# Mutating a nanobody against an Hpt domain protein

Our target is an Hpt domain protein from Pirellulaceae: MNETQKARFSEALSRLAGDEEMLLILADIAIEDLPPMVVHLSEQLADDELTSAAATAHAMKGLLSSFETGTPTSELQALINAARSGNTSEAQALYTKTKPAIEQLLAEIETLVQNNQPS

Our starting nanobody, numbered sequentially along its chain, is: QLQLVESGGGLVQAGGSLRLSCTASGSARIMGWFRQGPGKEREFVASINWGGDRIYYVDSVKGRFTISRDNAKNTLYLQMNSLKSEDTAVYYCAAFERIGYQIYVHWGKGTRVTVSS

A model of the two together, with the target as the first chain:
């Protein structure tokens, strides 16, 4: 990992005792699993499937927490709570607000995998 | 419960080669090798995804070790060439699995590799 990436993910690396290769393994899982979850959450909220939406958001939060425990990952908790309370409008609004930052974090994780592959 | 059984460890002279195998009781998307040397913490050696197109090595083994897998047999391999005394360790097979919101690591019991001068 380059110095910019190490700075960006310094807390995640600290939780792994500095194991950069373990973080890359977790990133490899995340880049495969997260993109469908991002799409599914939008669809579930649009279809008023709040139980499924809460489960998807919870899985997204868990995977993203390997890389970032603060914003935007932490904001998924309010979305989970709104979905579990039956509040579709609030859950939709929270996701619309948070989704661009989640997509940015996912792009940073994708860059980890791309920049650290053997040629 | 996914079970992992390693084989192929042994005593080898420096500069020699060994091939480690790990048979899994089921499929796993990412598999890897870790090792624990005398008085050291367990460290990453290599990993491979299911398709074989994303492979990682720790720097100290690049160019000497080759990870591969046979998905039809649920078997992971580590070809170890140009072995050095610092490669002496117990080598552990690992499989990575996502269950719900968590990533779990399944470990084998390990196979011992001793590299003598």
């Amino acid at each position: 990992m380059n110095e910019t990436q190490k700075a960006r993910f310094s807390e995640a690396l600290s939780r792994l005792a500095g194991d950069e290769e373990m973080l890359l393994i977790l990133a490899d899982i995340a880049i495969e699993d997260l993109p469908p979850m991002v799409v599914h959450l939008s669809e579930q909220l649009a279809d008023d499937e709040l139980t499924s939406a809460a489960a998807t958001a919870h899985a997204m939060k868990g995977l993203l927490s390997s890389f970032e425990t603060g914003t935007p990952t932490s904001e998924l908790q309010a979305l989970i709570n709104a979905a579990r309370s039956g509040n579709t409008s609030e859950a939709q609004a929270l996701y619309t607000k948070t989704k661009p930052a989640i997509e940015q974090l996912l792009a940073e994780i994708e860059t980890l995998v791309q920049n650290n592959q053997p040629s | 419960q996914l079970q992992l059984v390693e084989s192929g460890g042994g005593l080898v002279q420096a500069g020699g080669s060994l091939r480690l195998s790990c048979t899994a009781s089921g499929s796993a998307r990412i598999m890897g090798w870790f090792r624990q040397g005398p008085g050291k913490e367990r460290e990453f050696v290599a990993s491979i995804n299911w398709g074989g197109d994303r492979i990682y090595y720790v720097d100290s083994v690049k160019g000497r070790f080759t990870i591969s897998r046979d998905n039809a047999k649920n078997t992971l391999y580590l070809q170890m060439n140009s072995l050095k005394s610092e490669d002496t360790a117990v080598y552990y097979c690992a499989a990575f699995e996502r269950i719900g919101y968590q990533i779990y690591v399944h470990w084998g019991k390990g196979t011992r590799v001793t590299v003598s001068s």

Every structure and binding effect here is predicted by computation, not measured in a laboratory.

## p.Arg29His/p.Asn49Pro

Between our baseline, the starting nanobody, and p.Arg29His/p.Asn49Pro, the better predicted binder is the baseline, by far. Binder Arg29 forms salt bridges with target Glu32 and Asp33, while binder Asn49 grazes target Asp28. Histidine is mostly neutral and proline may strain the backbone, but the candidate has no reliable modelled position, so we can only guess.

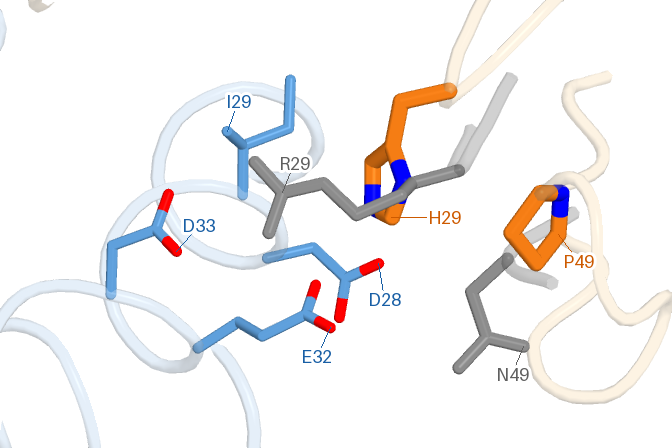
We see p.Arg29His/p.Asn49Pro near target Asp28, Glu32 and Asp33, with old side chains gray, new ones orange and target residues blue. Throughout, dashed lines are the polar contacts of just the one model drawn; the text follows the consensus of the predictions, so the two can differ.

## p.Arg29Asn/p.Asp53Asn

The binder receives p.Arg29Asn/p.Asp53Asn, and predicted binding is severely impaired. No convincing complex emerges. Binder Asp53 only brushes target Gln117, so the likelier culprit is position 29, where asparagine may be too short to reach the target's acids.

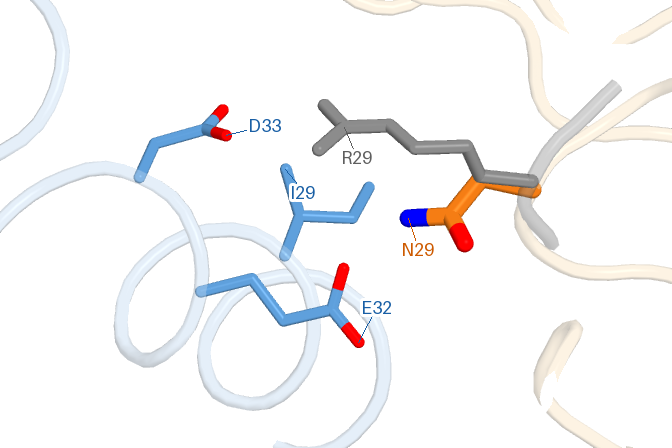
Here is p.Arg29Asn with target Ile29, Glu32 and Asp33.

## p.Asn49Gly/p.Tyr101Arg

With p.Asn49Gly/p.Tyr101Arg, predicted affinity falls sharply. Binder Tyr101 rests against target His58. Arginine may suit that neighbour poorly, or glycine may loosen the backbone; the candidate's placement is too uncertain to tell.

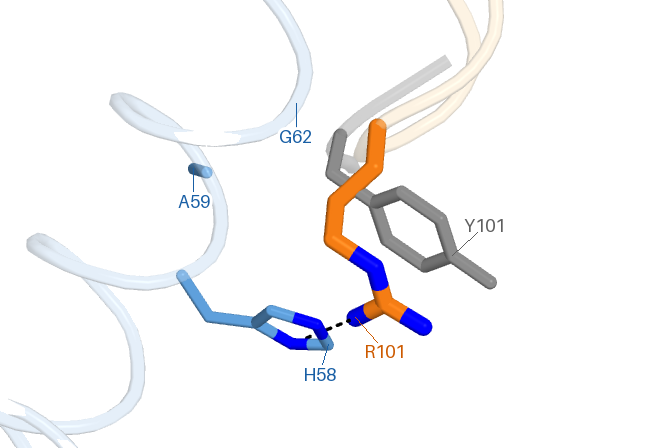
This is p.Tyr101Arg beside target His58, Ala59 and Gly62.

## p.Ser47Thr/p.Asp53Gly

Of the baseline and p.Ser47Thr/p.Asp53Gly, the baseline is expected to bind better. Binder position 47 still meets target Ile25, and 53 still skims target Gln117. The cost seems indirect: binder Phe44, Arg54 and Tyr56 lose their packing against target Ile25, Gln117 and Leu24, respectively.

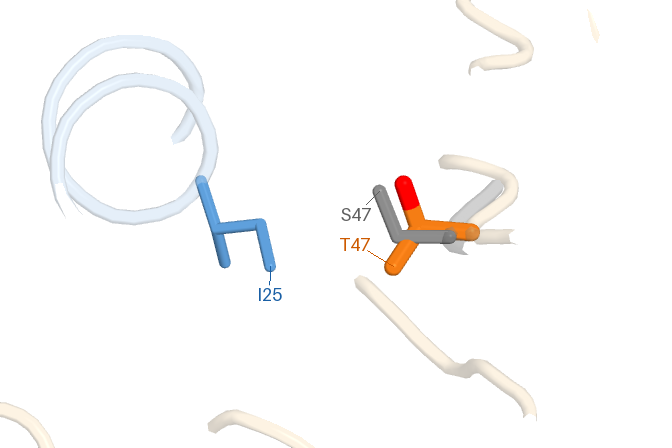
We see p.Ser47Thr beside target Ile25.

## p.Arg29Gln/p.Ile30Val

The binder takes p.Arg29Gln/p.Ile30Val, with essentially no net effect on predicted binding. Binder Gln29 trades the salt bridges for a hydrogen bond to target Asp33 and packing against target Ile29. Binder Val30, like isoleucine, touches target Ile25, Asp28 and Ile29. Nearby, binder Arg54 gains target Ile31 and Glu32, while contacts with target Gln117 are lost. These exchanges apparently balance, and we keep the baseline.

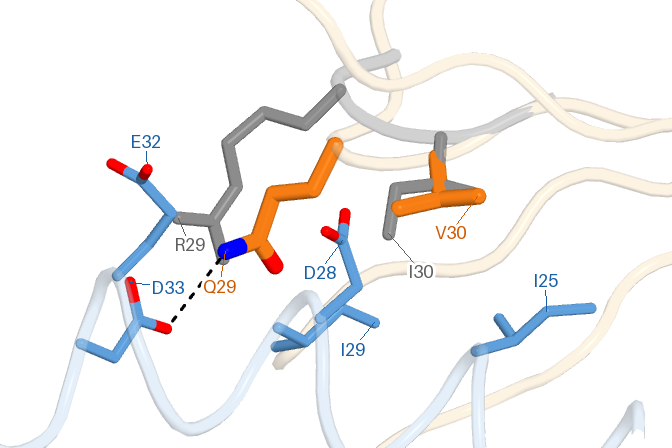
Here is p.Arg29Gln/p.Ile30Val with target Ile25, Ile29, Glu32 and Asp33.

## p.Arg29His/p.Arg98Ser

With p.Arg29His/p.Arg98Ser, computed affinity plunges. Both binder arginines pair with target Asp33, and Arg98 also lies against target Leu63. Leaving that acid without its positive partners may explain why the candidate finds no dependable fit.

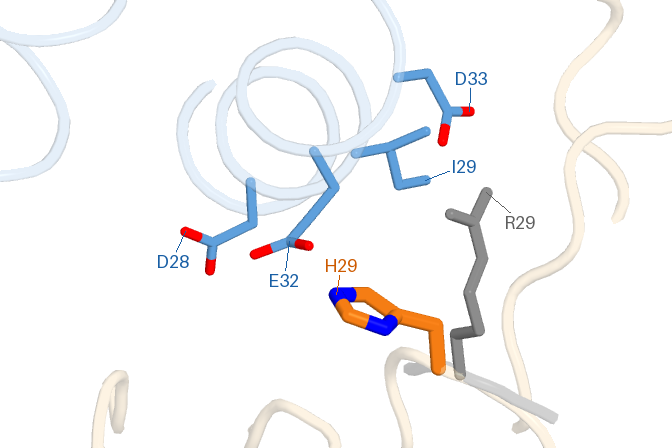
This is p.Arg29His near target Asp28, Glu32 and Asp33.

## p.Tyr56Met/p.Tyr101Val

Compare p.Tyr56Met/p.Tyr101Val with the baseline, and neither is clearly the better predicted binder. Binder Met56 keeps target Leu24 and adds Ile25, but loses tyrosine's packing and hydrogen bond with target Gln117. Binder Val101 keeps target His58 and adds Ala59. Neither ring seems essential, but the baseline stays.

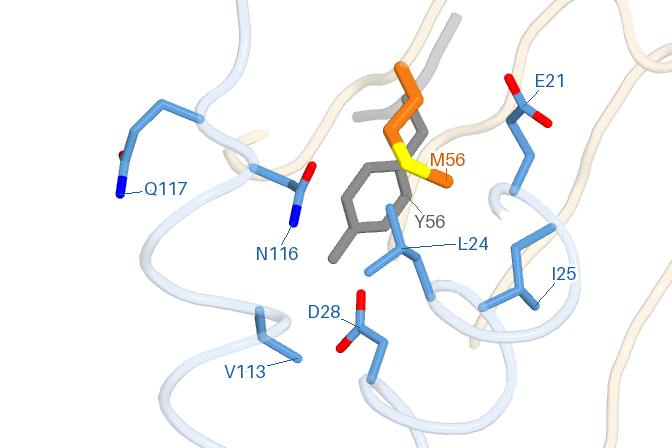
We see p.Tyr56Met among target Leu24, Ile25 and Gln117.

## p.Phe96Val/p.Ile103Tyr

The binder is changed by p.Phe96Val/p.Ile103Tyr, and a large predicted impairment follows. Binder Phe96 covers target Met22 and Ile25, and binder Ile103 sits against target Leu26, Ile29 and Leu63. The candidate cannot be placed reliably: perhaps valine underfills one hydrophobic patch, or tyrosine crowds the other.

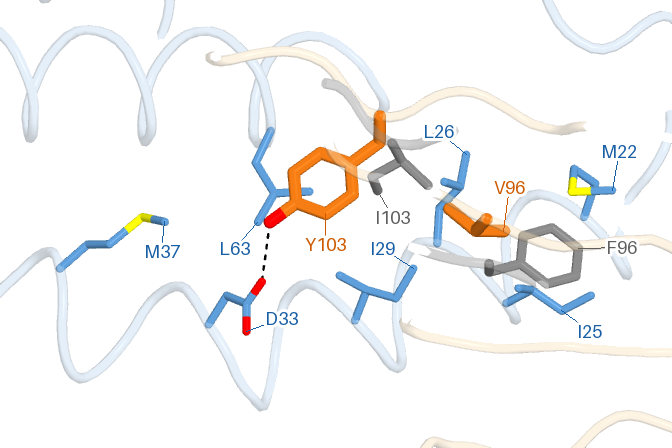
Here is p.Phe96Val/p.Ile103Tyr with target Met22, Ile25, Leu26, Ile29 and Leu63.

## p.Arg29Asn/p.Asn49Lys

With p.Arg29Asn/p.Asn49Lys, expected affinity drops steeply. Lysine could in principle pair with target Asp28, but asparagine again removes the salt bridges of binder Arg29, and no trustworthy complex results.

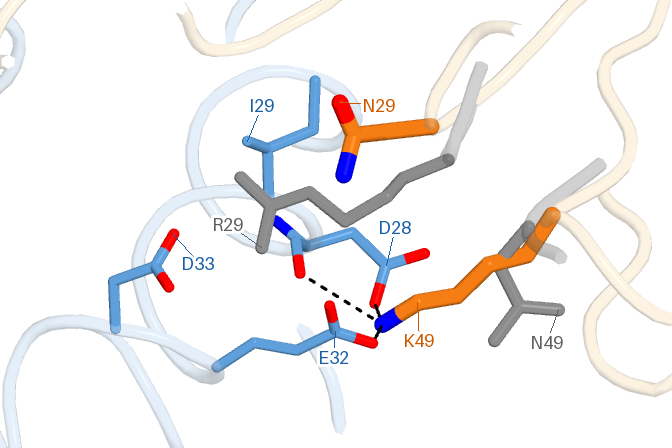
This is p.Arg29Asn/p.Asn49Lys near target Asp28, Glu32 and Asp33.

## p.Arg29Tyr/p.Ile103Trp

Against p.Arg29Tyr/p.Ile103Trp, the baseline is much the better predicted binder. Tyrosine removes a charge facing the target's acids, and tryptophan may be too bulky beside target Leu26 and Leu63. With the candidate's position unresolved, either could be responsible.

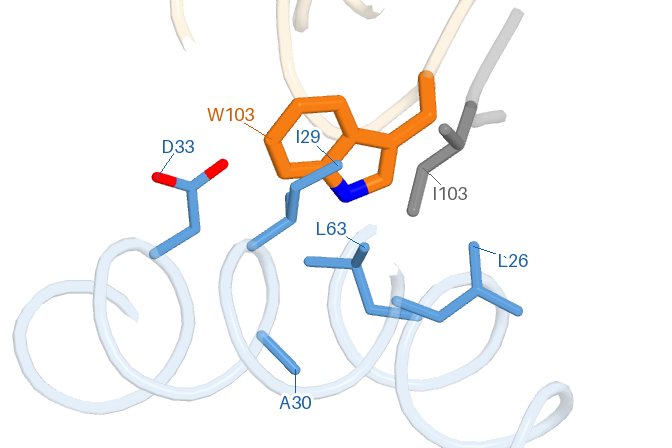
We see p.Ile103Trp, overlaid on the baseline's pose, with target Leu26, Ile29 and Leu63.

## p.Ile30Leu/p.Gly100Tyr

The binder receives p.Ile30Leu/p.Gly100Tyr, and modelled binding weakens. Binder Leu30 keeps isoleucine's partners, and binder Tyr100 scarcely reaches target Ala59. Although binder Arg54 gains target Ile31 and Glu32, binder Arg29, Ser47 and Phe96 lose target Glu32, Ile25 and Met22, respectively. The interface seems to shift at a net cost.

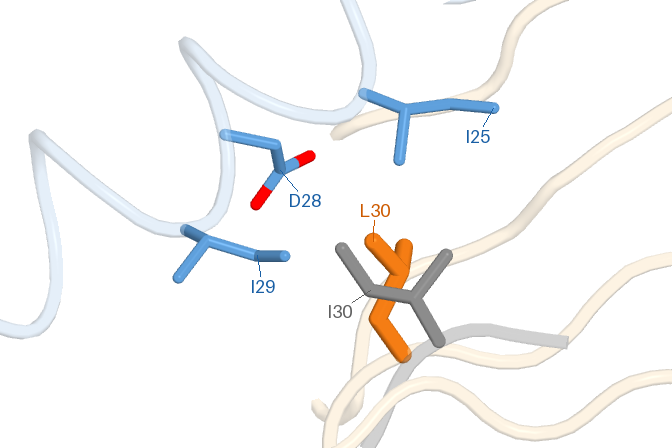
Here is p.Ile30Leu with target Ile25, Asp28 and Ile29.

## p.Arg98Asn/p.Gly100Leu

With p.Arg98Asn/p.Gly100Leu, predicted affinity falls a long way. Asparagine lacks the charge and reach that binder Arg98 offers target Asp33 and Leu63, and replacing glycine may also constrain the loop. We have no dependable complex to check this against.

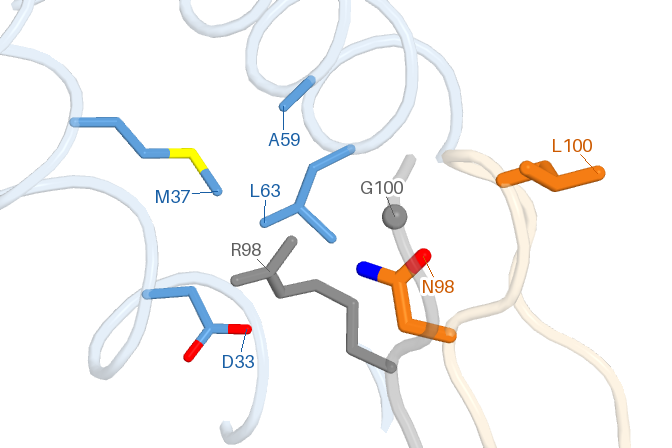
This is p.Arg98Asn/p.Gly100Leu near target Asp33, Ala59 and Leu63.

## p.Arg54Leu/p.Phe96Tyr

Of the baseline and p.Arg54Leu/p.Phe96Tyr, the predictions strongly prefer the baseline. Leucine cannot reproduce binder Arg54's salt bridge to target Asp28, and tyrosine brings a hydroxyl toward hydrophobic target Met22 and Ile25. Either may explain the uncertain placement.

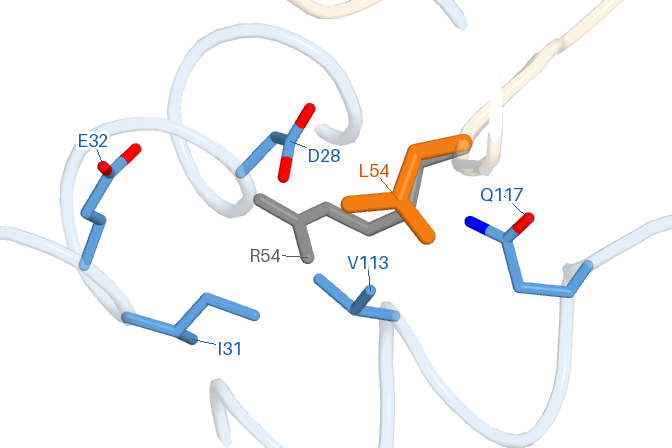
We see p.Arg54Leu, overlaid on the baseline's pose, with target Asp28, Glu32 and Gln117.

## p.Arg29Gln/p.Val105Glu

The binder takes p.Arg29Gln/p.Val105Glu, and predicted binding improves, making this our new baseline. Binder Gln29 again meets target Ile29 and hydrogen-bonds to Asp33. Binder Glu105 grazes target Met22, where valine has no steady contact. Binder Arg54 gains target Ile31 and a salt bridge to Glu32, and binder Arg98 gains target Met37, while binder Ser47 and Tyr56 release target Ile25 and Leu24.

Glutamine brings no net gain alongside p.Ile30Val, so the accompanying mutation seems to matter, though the faint contact of binder Glu105 hardly explains why.

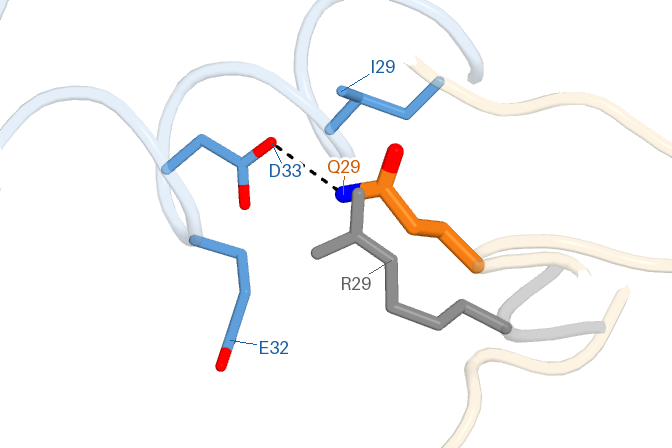
Here is p.Arg29Gln with target Ile29, Glu32 and Asp33.

## p.Gln29Asn/p.Gln102Gly

With p.Gln29Asn/p.Gln102Gly, computed affinity falls drastically. Like the other candidates with binder Asn29, this one has no convincing fit, suggesting that the shorter amide misses target Asp33. Binder Gln102 has no steady target contact, though glycine there could loosen the loop.

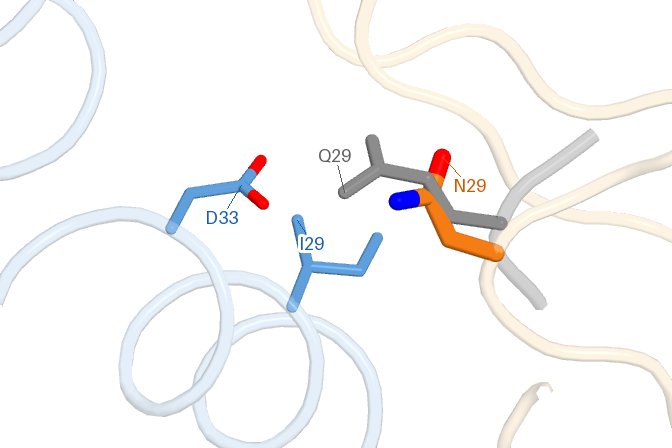
This is p.Gln29Asn beside target Ile29 and Asp33.

## p.Ile30Met/p.Phe96Ile

Between p.Ile30Met/p.Phe96Ile and the baseline, the baseline is expected to bind far better. Binder Ile30 and Phe96 both press against target Ile25. Their replacements are also hydrophobic, yet give no reliable complex, so shape probably matters too.

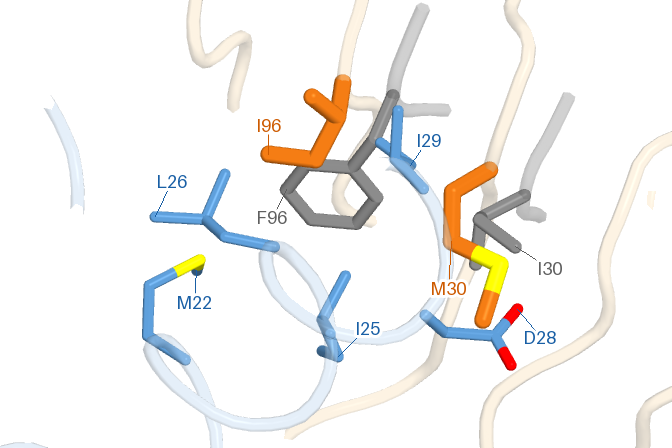
We see p.Ile30Met/p.Phe96Ile with target Met22, Ile25 and Ile29.

## p.Gly100Asp/p.Tyr101Asp

The binder is changed by p.Gly100Asp/p.Tyr101Asp, and predicted binding is enhanced, so both mutations join the baseline. Binder Asp101 keeps the packing against target His58 and adds a hydrogen bond, as a carboxylate readily does with histidine. Binder Asp100, like the glycine it replaces, only skims target Ala59. The new bond is a plausible cause, but neither mutation is tested alone.

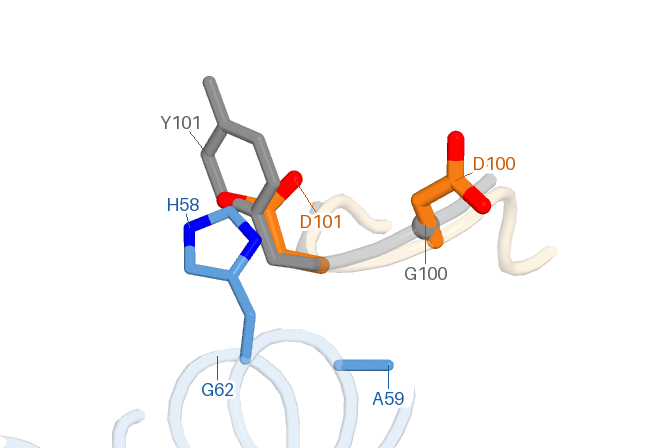
Here is p.Gly100Asp/p.Tyr101Asp with target His58, Ala59 and Gly62.

## p.Ile30Val/p.Trp50Arg

With p.Ile30Val/p.Trp50Arg, predicted affinity rises, and we carry both forward. Binder Trp50 has no steady partner, whereas Arg50 forms a salt bridge with target Glu32. Binder Gln29 adds a hydrogen bond to that acid, while binder Arg54 leaves it and gains target Val113 and Gln117. The smaller binder Val30 retains only target Ile25, which binder Phe44 loses. Better pairing around target Glu32 may outweigh the lost packing, though we cannot separate the mutations' contributions.

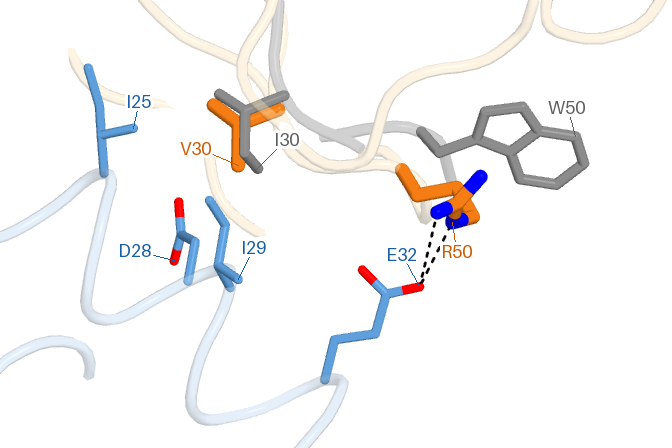
This is p.Ile30Val/p.Trp50Arg near target Ile25, Asp28, Ile29 and Glu32.

## p.Phe96Met/p.Arg98Phe

Of the baseline and p.Phe96Met/p.Arg98Phe, the baseline is by far the better predicted binder. The candidate gives up both the ring against target Met22 and Ile25 and the charge facing target Asp33. Either loss could account for its unsettled position.

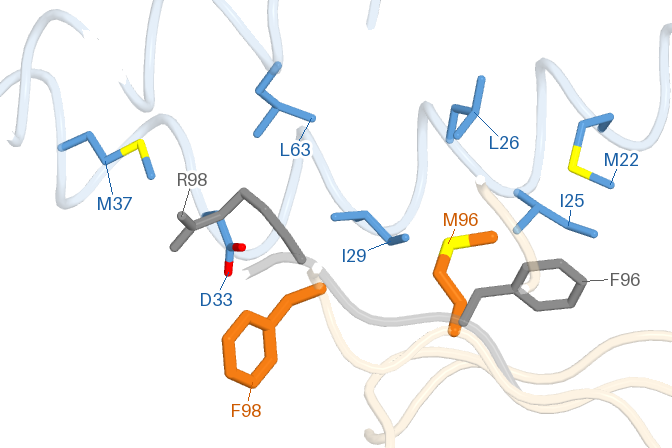
We see p.Phe96Met/p.Arg98Phe, overlaid on the baseline's pose, with target Met22, Ile25, Asp33 and Leu63.

## What this target wants from a binder

Our best design carries p.Arg29Gln/p.Ile30Val/p.Trp50Arg/p.Gly100Asp/p.Tyr101Asp/p.Val105Glu. Its interface is modelled with confidence, and it is predicted to bind far better than the starting nanobody.

Its sequence is: QLQLVESGGGLVQAGGSLRLSCTASGSAQVMGWFRQGPGKEREFVASINRGGDRIYYVDSVKGRFTISRDNAKNTLYLQMNSLKSEDTAVYYCAAFERIDDQIYEHWGKGTRVTVSS

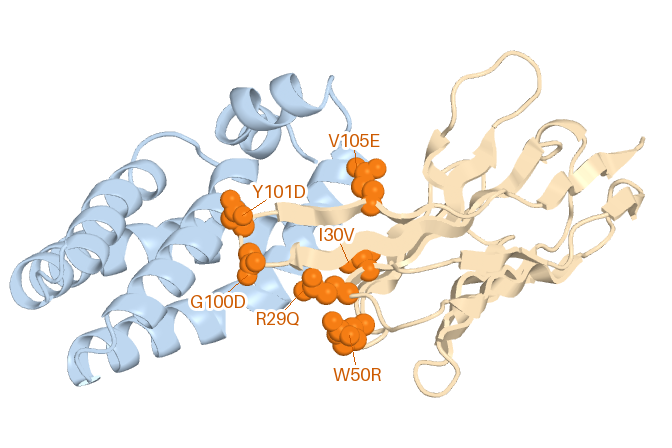
Here is the whole complex, target pale blue and binder pale orange, with side chains that differ from the start as orange spheres.

The predictions favor long hydrogen-bond donors and positive charges facing the target's acids. Binder Arg54 pairs with target Asp28, binder Arg50 with target Glu32, and binder Arg98 with target Asp33, while binder Gln29 hydrogen-bonds to the latter two. At target His58 they favor binder Asp101, introduced together with Asp100.

They also favor closely fitted hydrophobic side chains: binder Phe96 on target Met22 and Ile25, binder Ile103 against target Leu26, Ile29 and Leu63, and valine or isoleucine at binder position 30. Binder Tyr56 covers target Leu24 and Asn116 to Pro118, though methionine seems tolerable there.

On the binder, they argue against asparagine, histidine or tyrosine at 29, aromatic rings at 103, and replacing Arg54, Phe96 or Arg98. Each warning comes from paired mutations, so put most weight on those that recur, at positions 29, 96, 98 and 103.